Residue replacements in a nanobody against a bacterial glutaredoxin domain-containing protein

Target, a bacterial glutaredoxin domain-containing protein: MKITLFATTTCPYCKMVKDYLAAKNLPFTEKLIDQDELAKSEMMRLSDGYLGVPFTLVEKDNGETKKIVGFDQKLFDETISTNEHQ

Starting nanobody binder, numbered sequentially: QVQLQESGGGLVQPGGSLRLSCAASGFLSESDQYSWVRQAPGEGREWVSSIILRGGETFYAKSVKGRFTIARDNVKNTLYLLMDSLKSDDTAVYYCAKNEVRHGIIETSWGQGTQVTVSS

In silico complex, binder last:
């Protein structure tokens, strides 16, 4: 499972996502869209133009992807747990 | 359930201008974001521009910044893309999109697209 978090440097909800992932011992790549134009372009393509952060891409081992906007612990828990069904 | 209908595409010479329109079936919601996304033949979708209706803040891809303008008209319930200084690599089908977030999931409603062809 591969996790990419698109964030900005001044994003409180992005910290909530990072704290959740750390508590679950889930490694992730952080991309800062306010500092990296390529990261911004990548996020905008993935989101169909939606601008909001945190934006979390979860790529499961079977190739399935999930795109999560904001922090919703239930949605994150469901997304992480379904990876075990592979 | 939102219906989006694009119009205003056509054939234009390089350096020319076009105005695309996107008519929405309902009132434009202040909590939603609207976007223009284009797709050239044989390529993936490319984000062009977005507007956040609350506050009217606008955003542009680097490839179109300074040439394109996204705007809205609340009276007509219509979103526009004003395109100036058109180039051949602007040739694409242009889609209007409504971006909604429901329970942490992006839900995008798409129009049918309008063809823009820039050719000498």
């Amino acid at each position: 499972m591969k996790i990419t978090l698109f964030a900005t440097t001044t994003c409180p909800y992005c910290k909530m996502v990072k704290d959740y992932l750390a508590a679950k011992n889930l490694p992730f790549t952080e991309k800062l869209i306010d500092q990296d134009e390529l990261a911004k372009s990548e996020m905008m393509r993935l989101s169909d133009g939606y601008l909001g952060v945190p934006f979390t891409l979860v790529e499961k081992d079977n190739g399935e992807t999930k795109k999560i906007v904001g922090f919703d612990q239930k949605l994150f828990d469901e997304t992480i747990s379904t990876n075990e069904h592979q | 359930q939102v219906q989006l209908q694009e119009s205003g595409g056509g054939l234009v010479q390089p350096g020319g201008s076009l105005r695309l329109s996107c008519a929405a079936s309902g009132f434009l919601s202040e909590s939603d974001q609207y976007s223009w996304v284009r797709q050239a033949p044989g390529e993936g979708r490319e984000w062009v521009s977005s507007i956040i209706l609350r506050g009217g803040e606008t955003f542009y891809a680097k490839s179109v910044k300074g040439r394109f303008t996204i705007a809205r008209d609340n009276v007509k319930n219509t979103l526009y893309l004003l395109m100036d200084s058109l180039k051949s690599d602007d040739t694409a089908v242009y889609y209007c999109a409504k971006n909604e977030v429901r329970h942490g999931i992006i839900e995008t409603s798409w129009g049918q697209g309008t063809q823009v062809t820039v050719s000498s």

All structures and effects on binding described here come from computation, not experiment.

1. The first trial changes binder Phe59 to Val and His103 to Val. Phe59, in CDR2, rests on target Leu51, while His103, in CDR3, grazes target Leu75. The pair is predicted to be neutral, and the starting design remains the baseline. Val59 still meets Leu51 and Val103 stays peripheral, suggesting that neither ring is essential.

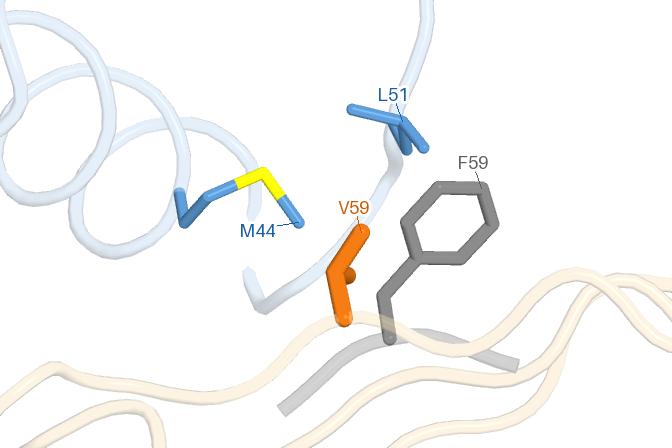
Phe59 to Val near target Met44 and Leu51, with the old side chain gray, the new one orange and target residues blue. Throughout, dashed lines are the polar contacts of just the one model drawn; the text counts only contacts that most of the models share.

2. Asn99 to Leu replaces a CDR3 residue that hydrogen-bonds to the target's Asp48 backbone and touches its Tyr50. Predicted affinity rises, and Leu99 enters the baseline. Leucine lies against target Asp48, Gly49 and Tyr50, while binder Ser35 shifts its backbone partner from Gly49 to Asp48. Broader nonpolar coverage of this loop probably outweighs the lost hydrogen bond.

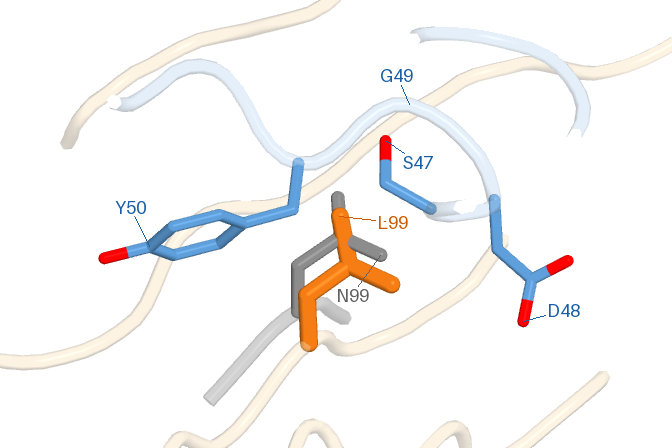
Asn99 to Leu beside target Ser47 through Tyr50.

3. Gly104 to Met and Thr108 to Tyr are combined in CDR3. Gly104 shares a backbone hydrogen bond with target Val69, and Thr108 hydrogen-bonds to target Asp48. Computed binding goes down sharply, and neither is kept. Both bonds persist, Met104 reaches target Ile68, Gly70 through Asp72 and Leu75, and Tyr108 adds a bond to the target's Ser47 backbone. Binder Ile105 loses Leu75, however, so the added bulk may disturb the loop's fit.

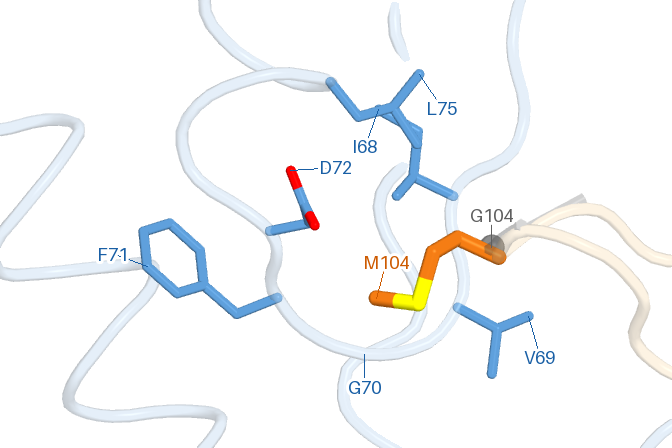
Gly104 to Met with target Ile68 through Asp72 and Leu75.

4. Ser35 to Glu alters the CDR1 residue bonded to the target's Asp48 backbone. Predicted affinity falls steeply, so serine stays. No reliable complex emerges, leaving the cause uncertain, but the longer side chain may lack room.

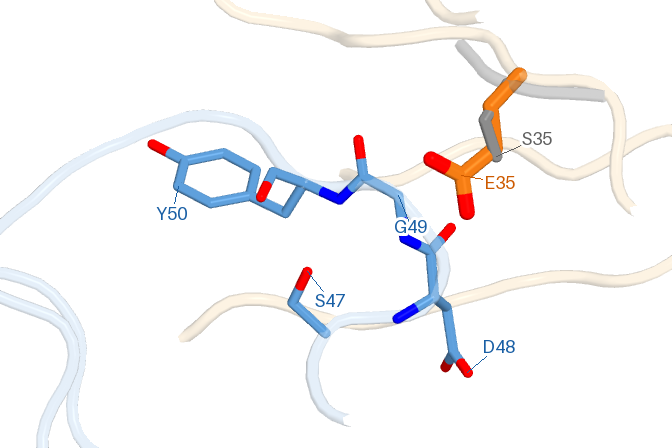
Ser35 to Glu, overlaid on the earlier design's pose, near target Ser47 through Tyr50.

5. This trial pairs Gly104 to Leu with Ile106 to Thr in CDR3. Gly104 bonds to the target's Val69 backbone, and Ile106 nestles among target Ser47, Tyr50, Phe55 and Val69. The pair is predicted to be strongly deleterious and is dropped. The binder cannot be placed with confidence; crowding at 104 or lost hydrophobic surface at 106 could be responsible.

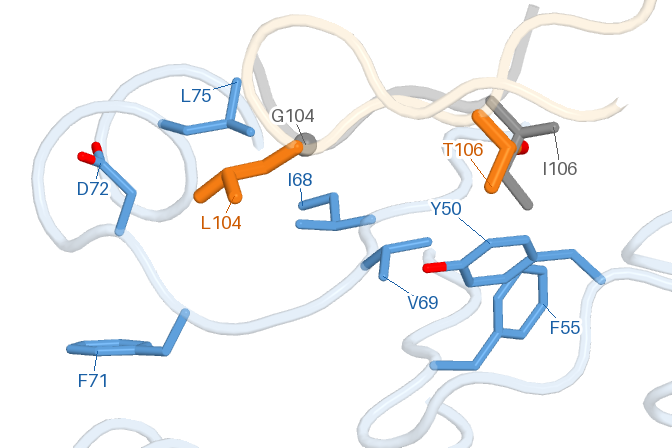
Gly104 to Leu and Ile106 to Thr near target Tyr50, Phe55, Val69 and Leu75.

6. Ser35 to His revisits the binder's hydrogen bond to the target's Asp48 backbone. Predicted affinity decreases greatly, and the baseline stands. There is no dependable pose to inspect, but histidine is mostly uncharged, so size is a likelier common factor with glutamate than charge.

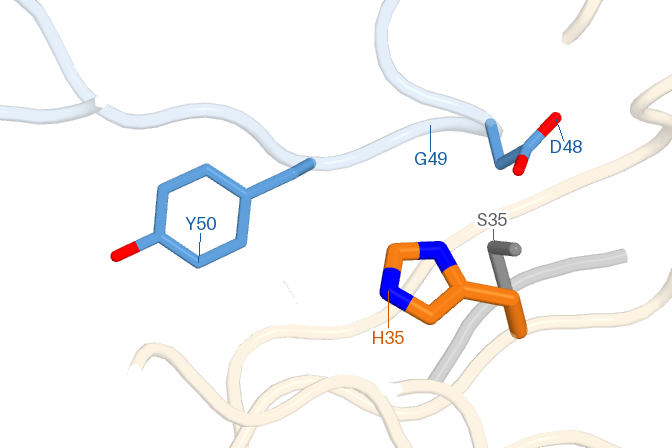
Ser35 to His near target Asp48, Gly49 and Tyr50.

7. In CDR2, Ser50 to Asn changes a residue that hydrogen-bonds to the target's Gly49 backbone. Computed binding is essentially unchanged, and serine is retained. Asparagine makes the same bond, so either small polar side chain appears adequate.

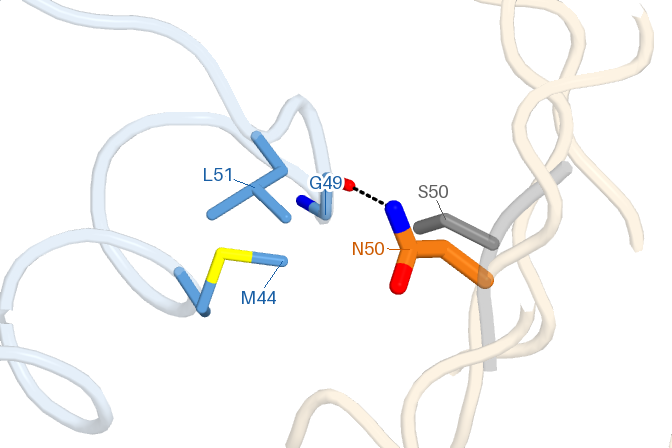
Ser50 to Asn with target Met44, Gly49 and Leu51.

8. Ile106 to Leu reshapes the binder side chain lying against target Ser47, Tyr50, Phe55 and Val69. The replacement is predicted to be beneficial and joins the baseline. Leucine keeps the first three contacts and trades Val69 for target Lys67, with which it also forms a backbone-to-backbone hydrogen bond. Moving the branch point away from the main chain may let CDR3 pair more closely with this target strand.

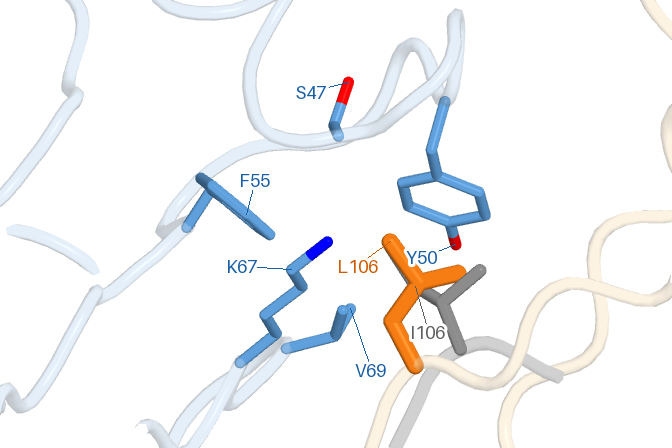
Ile106 to Leu among target Ser47, Tyr50, Phe55, Lys67 and Val69.

9. Binder Leu99 to Asn accompanies His103 to Arg. Leu99 covers target Asp48 through Tyr50, whereas His103 only brushes target Leu75. Predicted affinity falls, and both are discarded. Asn99 regains its bond to the Asp48 backbone but covers less of the loop, and Arg103 remains marginal. Given trial 2, the reversal at 99 is the likelier cause.

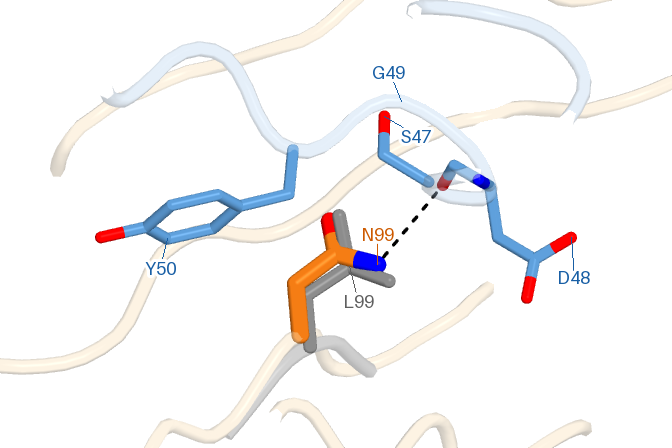
Leu99 to Asn beside target Ser47 through Tyr50.

10. Leu106 to Glu puts a charge where the binder meets target Ser47, Tyr50, Phe55 and Lys67. Computed binding goes down substantially, so leucine remains. Glutamate keeps the backbone bond and adds a salt bridge to Lys67, but loses Ser47 and Phe55. The ion pair apparently cannot repay the cost of a carboxylate in this aromatic patch.

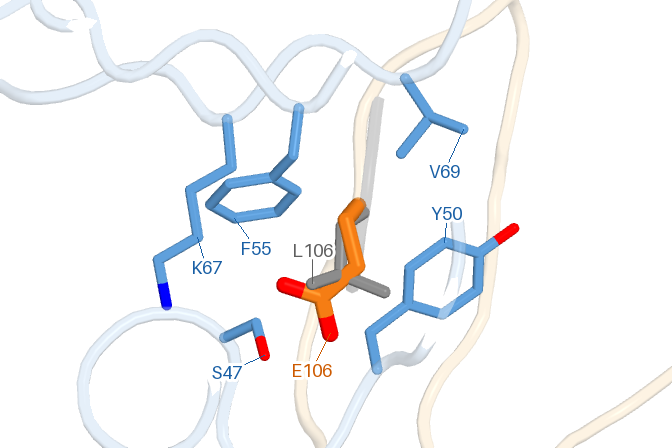
Leu106 to Glu among target Ser47, Tyr50, Phe55 and Lys67.

11. Ser50 to Pro and Ile52 to Thr are made together in CDR2. Both original residues touch target Leu51, and Ser50 also bonds to the target's Gly49 backbone. A large decrease in predicted affinity leaves the baseline as it is. Pro50 still touches Leu51 but cannot donate a hydrogen bond, and Thr52 makes no lasting contact. Either loss could contribute.

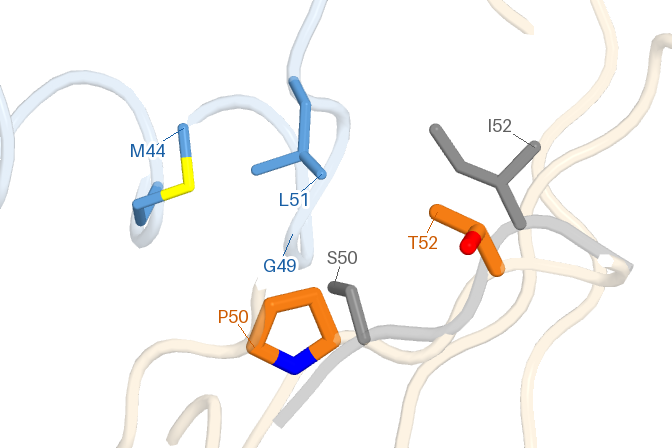
Ser50 to Pro and Ile52 to Thr near target Met44, Gly49 and Leu51.

12. Gln33 to Leu replaces a CDR1 residue that leans on target Tyr50 and hydrogen-bonds to the target's Leu51 backbone. Predicted affinity decreases, and the replacement is set aside. Leucine retains Tyr50 without the bond, binder Ser50 loses Leu51, and binder Ile105 gains target Ile68. These shifts do not establish a cause.

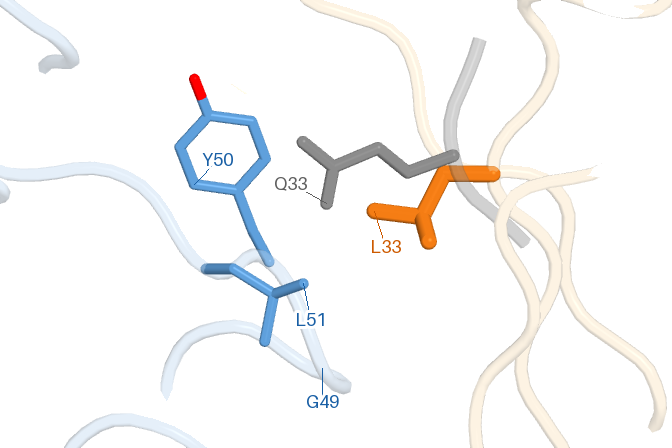
Gln33 to Leu beside target Gly49, Tyr50 and Leu51.

13. Ser50 to Gly removes the binder side chain that bonds to target Gly49 and touches target Leu51. It is predicted to be deleterious and is not adopted. Glycine has no stable contact, and binder Gln33 loses its bond to Leu51. Since asparagine is tolerated, a hydrogen-bond donor seems to be what matters here.

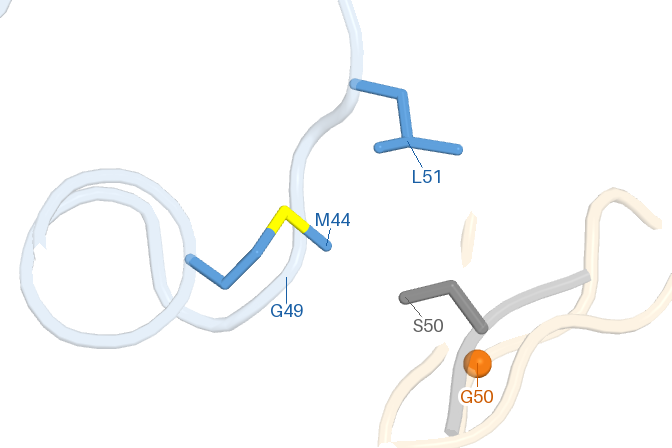
Ser50 to Gly with target Met44, Gly49 and Leu51.

14. His103 to Leu and Thr108 to Arg alter CDR3, where His103 skims target Leu75 and Thr108 hydrogen-bonds to target Asp48. Predicted affinity falls markedly, and neither is carried forward. Leu103 stays peripheral. Arg108 forms a salt bridge with Asp48 and bonds to the target's Leu46 backbone, but approaches the positive target Lys67. Repulsion or bulk may outweigh the new bonds, although the two replacements are not tested separately.

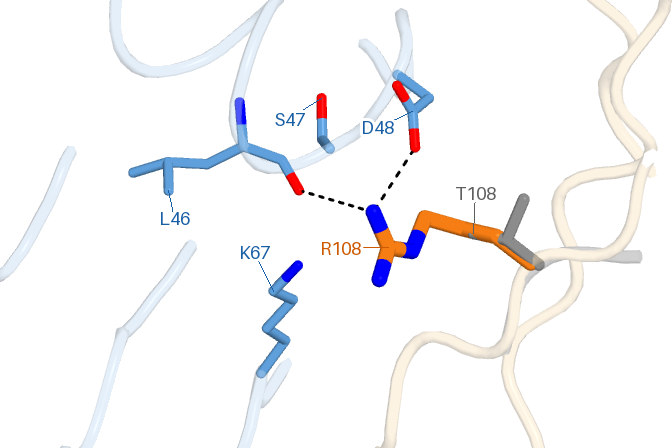
Thr108 to Arg with target Leu46, Ser47, Asp48 and Lys67.

15. Binder Gln33 to Thr is paired with Leu53 to Gln. Gln33 engages target Tyr50 and the Leu51 backbone, while Leu53, in CDR2, has no persistent contact. Computed binding goes up, and both enter the baseline. Thr33 loses the hydrogen bond and only grazes target Gly49 and Tyr50, and Gln53 stays out of steady contact. The contacts do not explain the gain, and neither replacement can be credited alone.

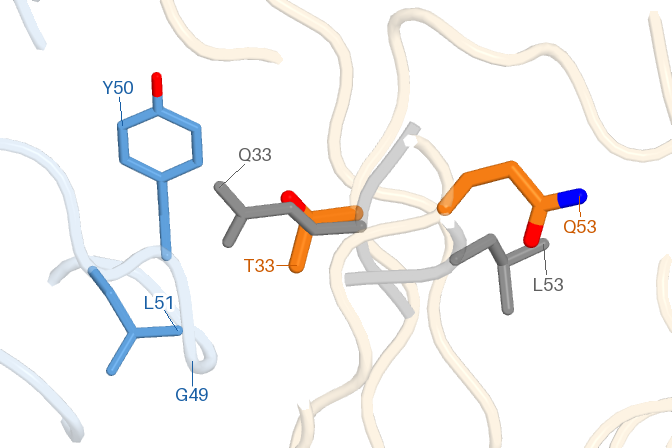
Gln33 to Thr and Leu53 to Gln with target Gly49, Tyr50 and Leu51.

16. Leu106 to Ile restores the binder's starting residue where leucine contacts target Ser47, Tyr50, Phe55 and Lys67. Predicted affinity decreases sharply, so Leu106 is kept. Isoleucine returns to target Val69 and gives up Lys67, including the backbone bond, which supports the strand-pairing interpretation of trial 8.

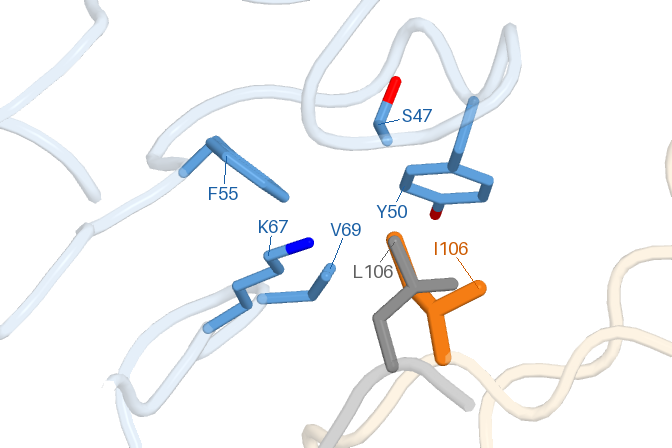
Leu106 to Ile among target Ser47, Tyr50, Phe55, Lys67 and Val69.

17. Ser35 to Tyr places an aromatic ring where the binder bonds to the target's Asp48 backbone. The replacement is predicted to be highly deleterious and is rejected. As with glutamate and histidine, no trustworthy pose results, consistent with a site too tight for large side chains.

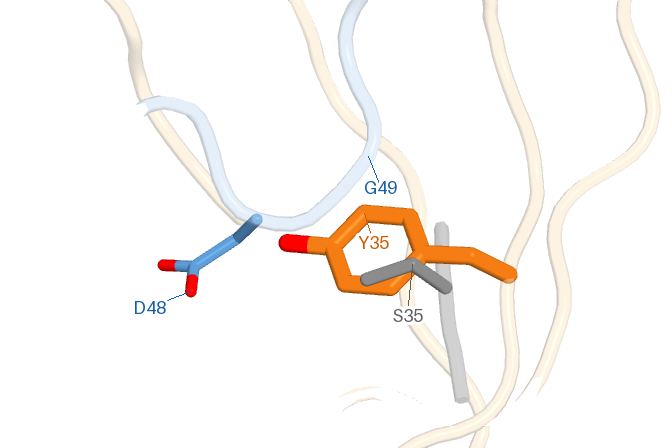
Ser35 to Tyr near target Asp48 and Gly49.

The best design is the baseline from trial 15, carrying Gln33 to Thr, Leu53 to Gln, Asn99 to Leu and Ile106 to Leu. Its predicted affinity is far above that of the starting design, and its interface is modelled with confidence.

Final sequence: QVQLQESGGGLVQPGGSLRLSCAASGFLSESDTYSWVRQAPGEGREWVSSIIQRGGETFYAKSVKGRFTIARDNVKNTLYLLMDSLKSDDTAVYYCAKLEVRHGILETSWGQGTQVTVSS

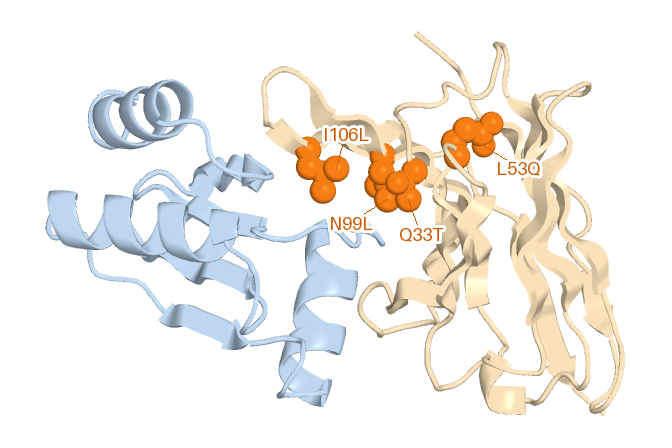
The final complex, with the target pale blue, the binder pale orange and side chains that differ from the start as orange spheres.

Against this target, the predictions favor a binder that covers the Asp48 to Leu51 loop and pairs its CDR3 backbone, at positions 104 and 106, with the target strand at Val69 and Lys67. Leucine is preferred at binder position 99, over the loop, and at 106, against target Tyr50 and Phe55. Small polar binder residues suit the loop's backbone: serine at 35, and serine or asparagine at 50. Binder Thr33 and Gln53 are favored as a pair, while support for keeping Ile52, Gly104 and Thr108 comes only from double replacements. Binder Trp47, Val101, Ile105 and Trp110 supply further packing but are untested, and positions 59 and 103 tolerate valine.

The predictions disfavor large side chains at binder position 35, leucine at 33, glycine at 50, and isoleucine or glutamate at 106. Bulk at 104 or 108 is probably also best avoided, and a new salt bridge is not enough by itself to raise predicted affinity.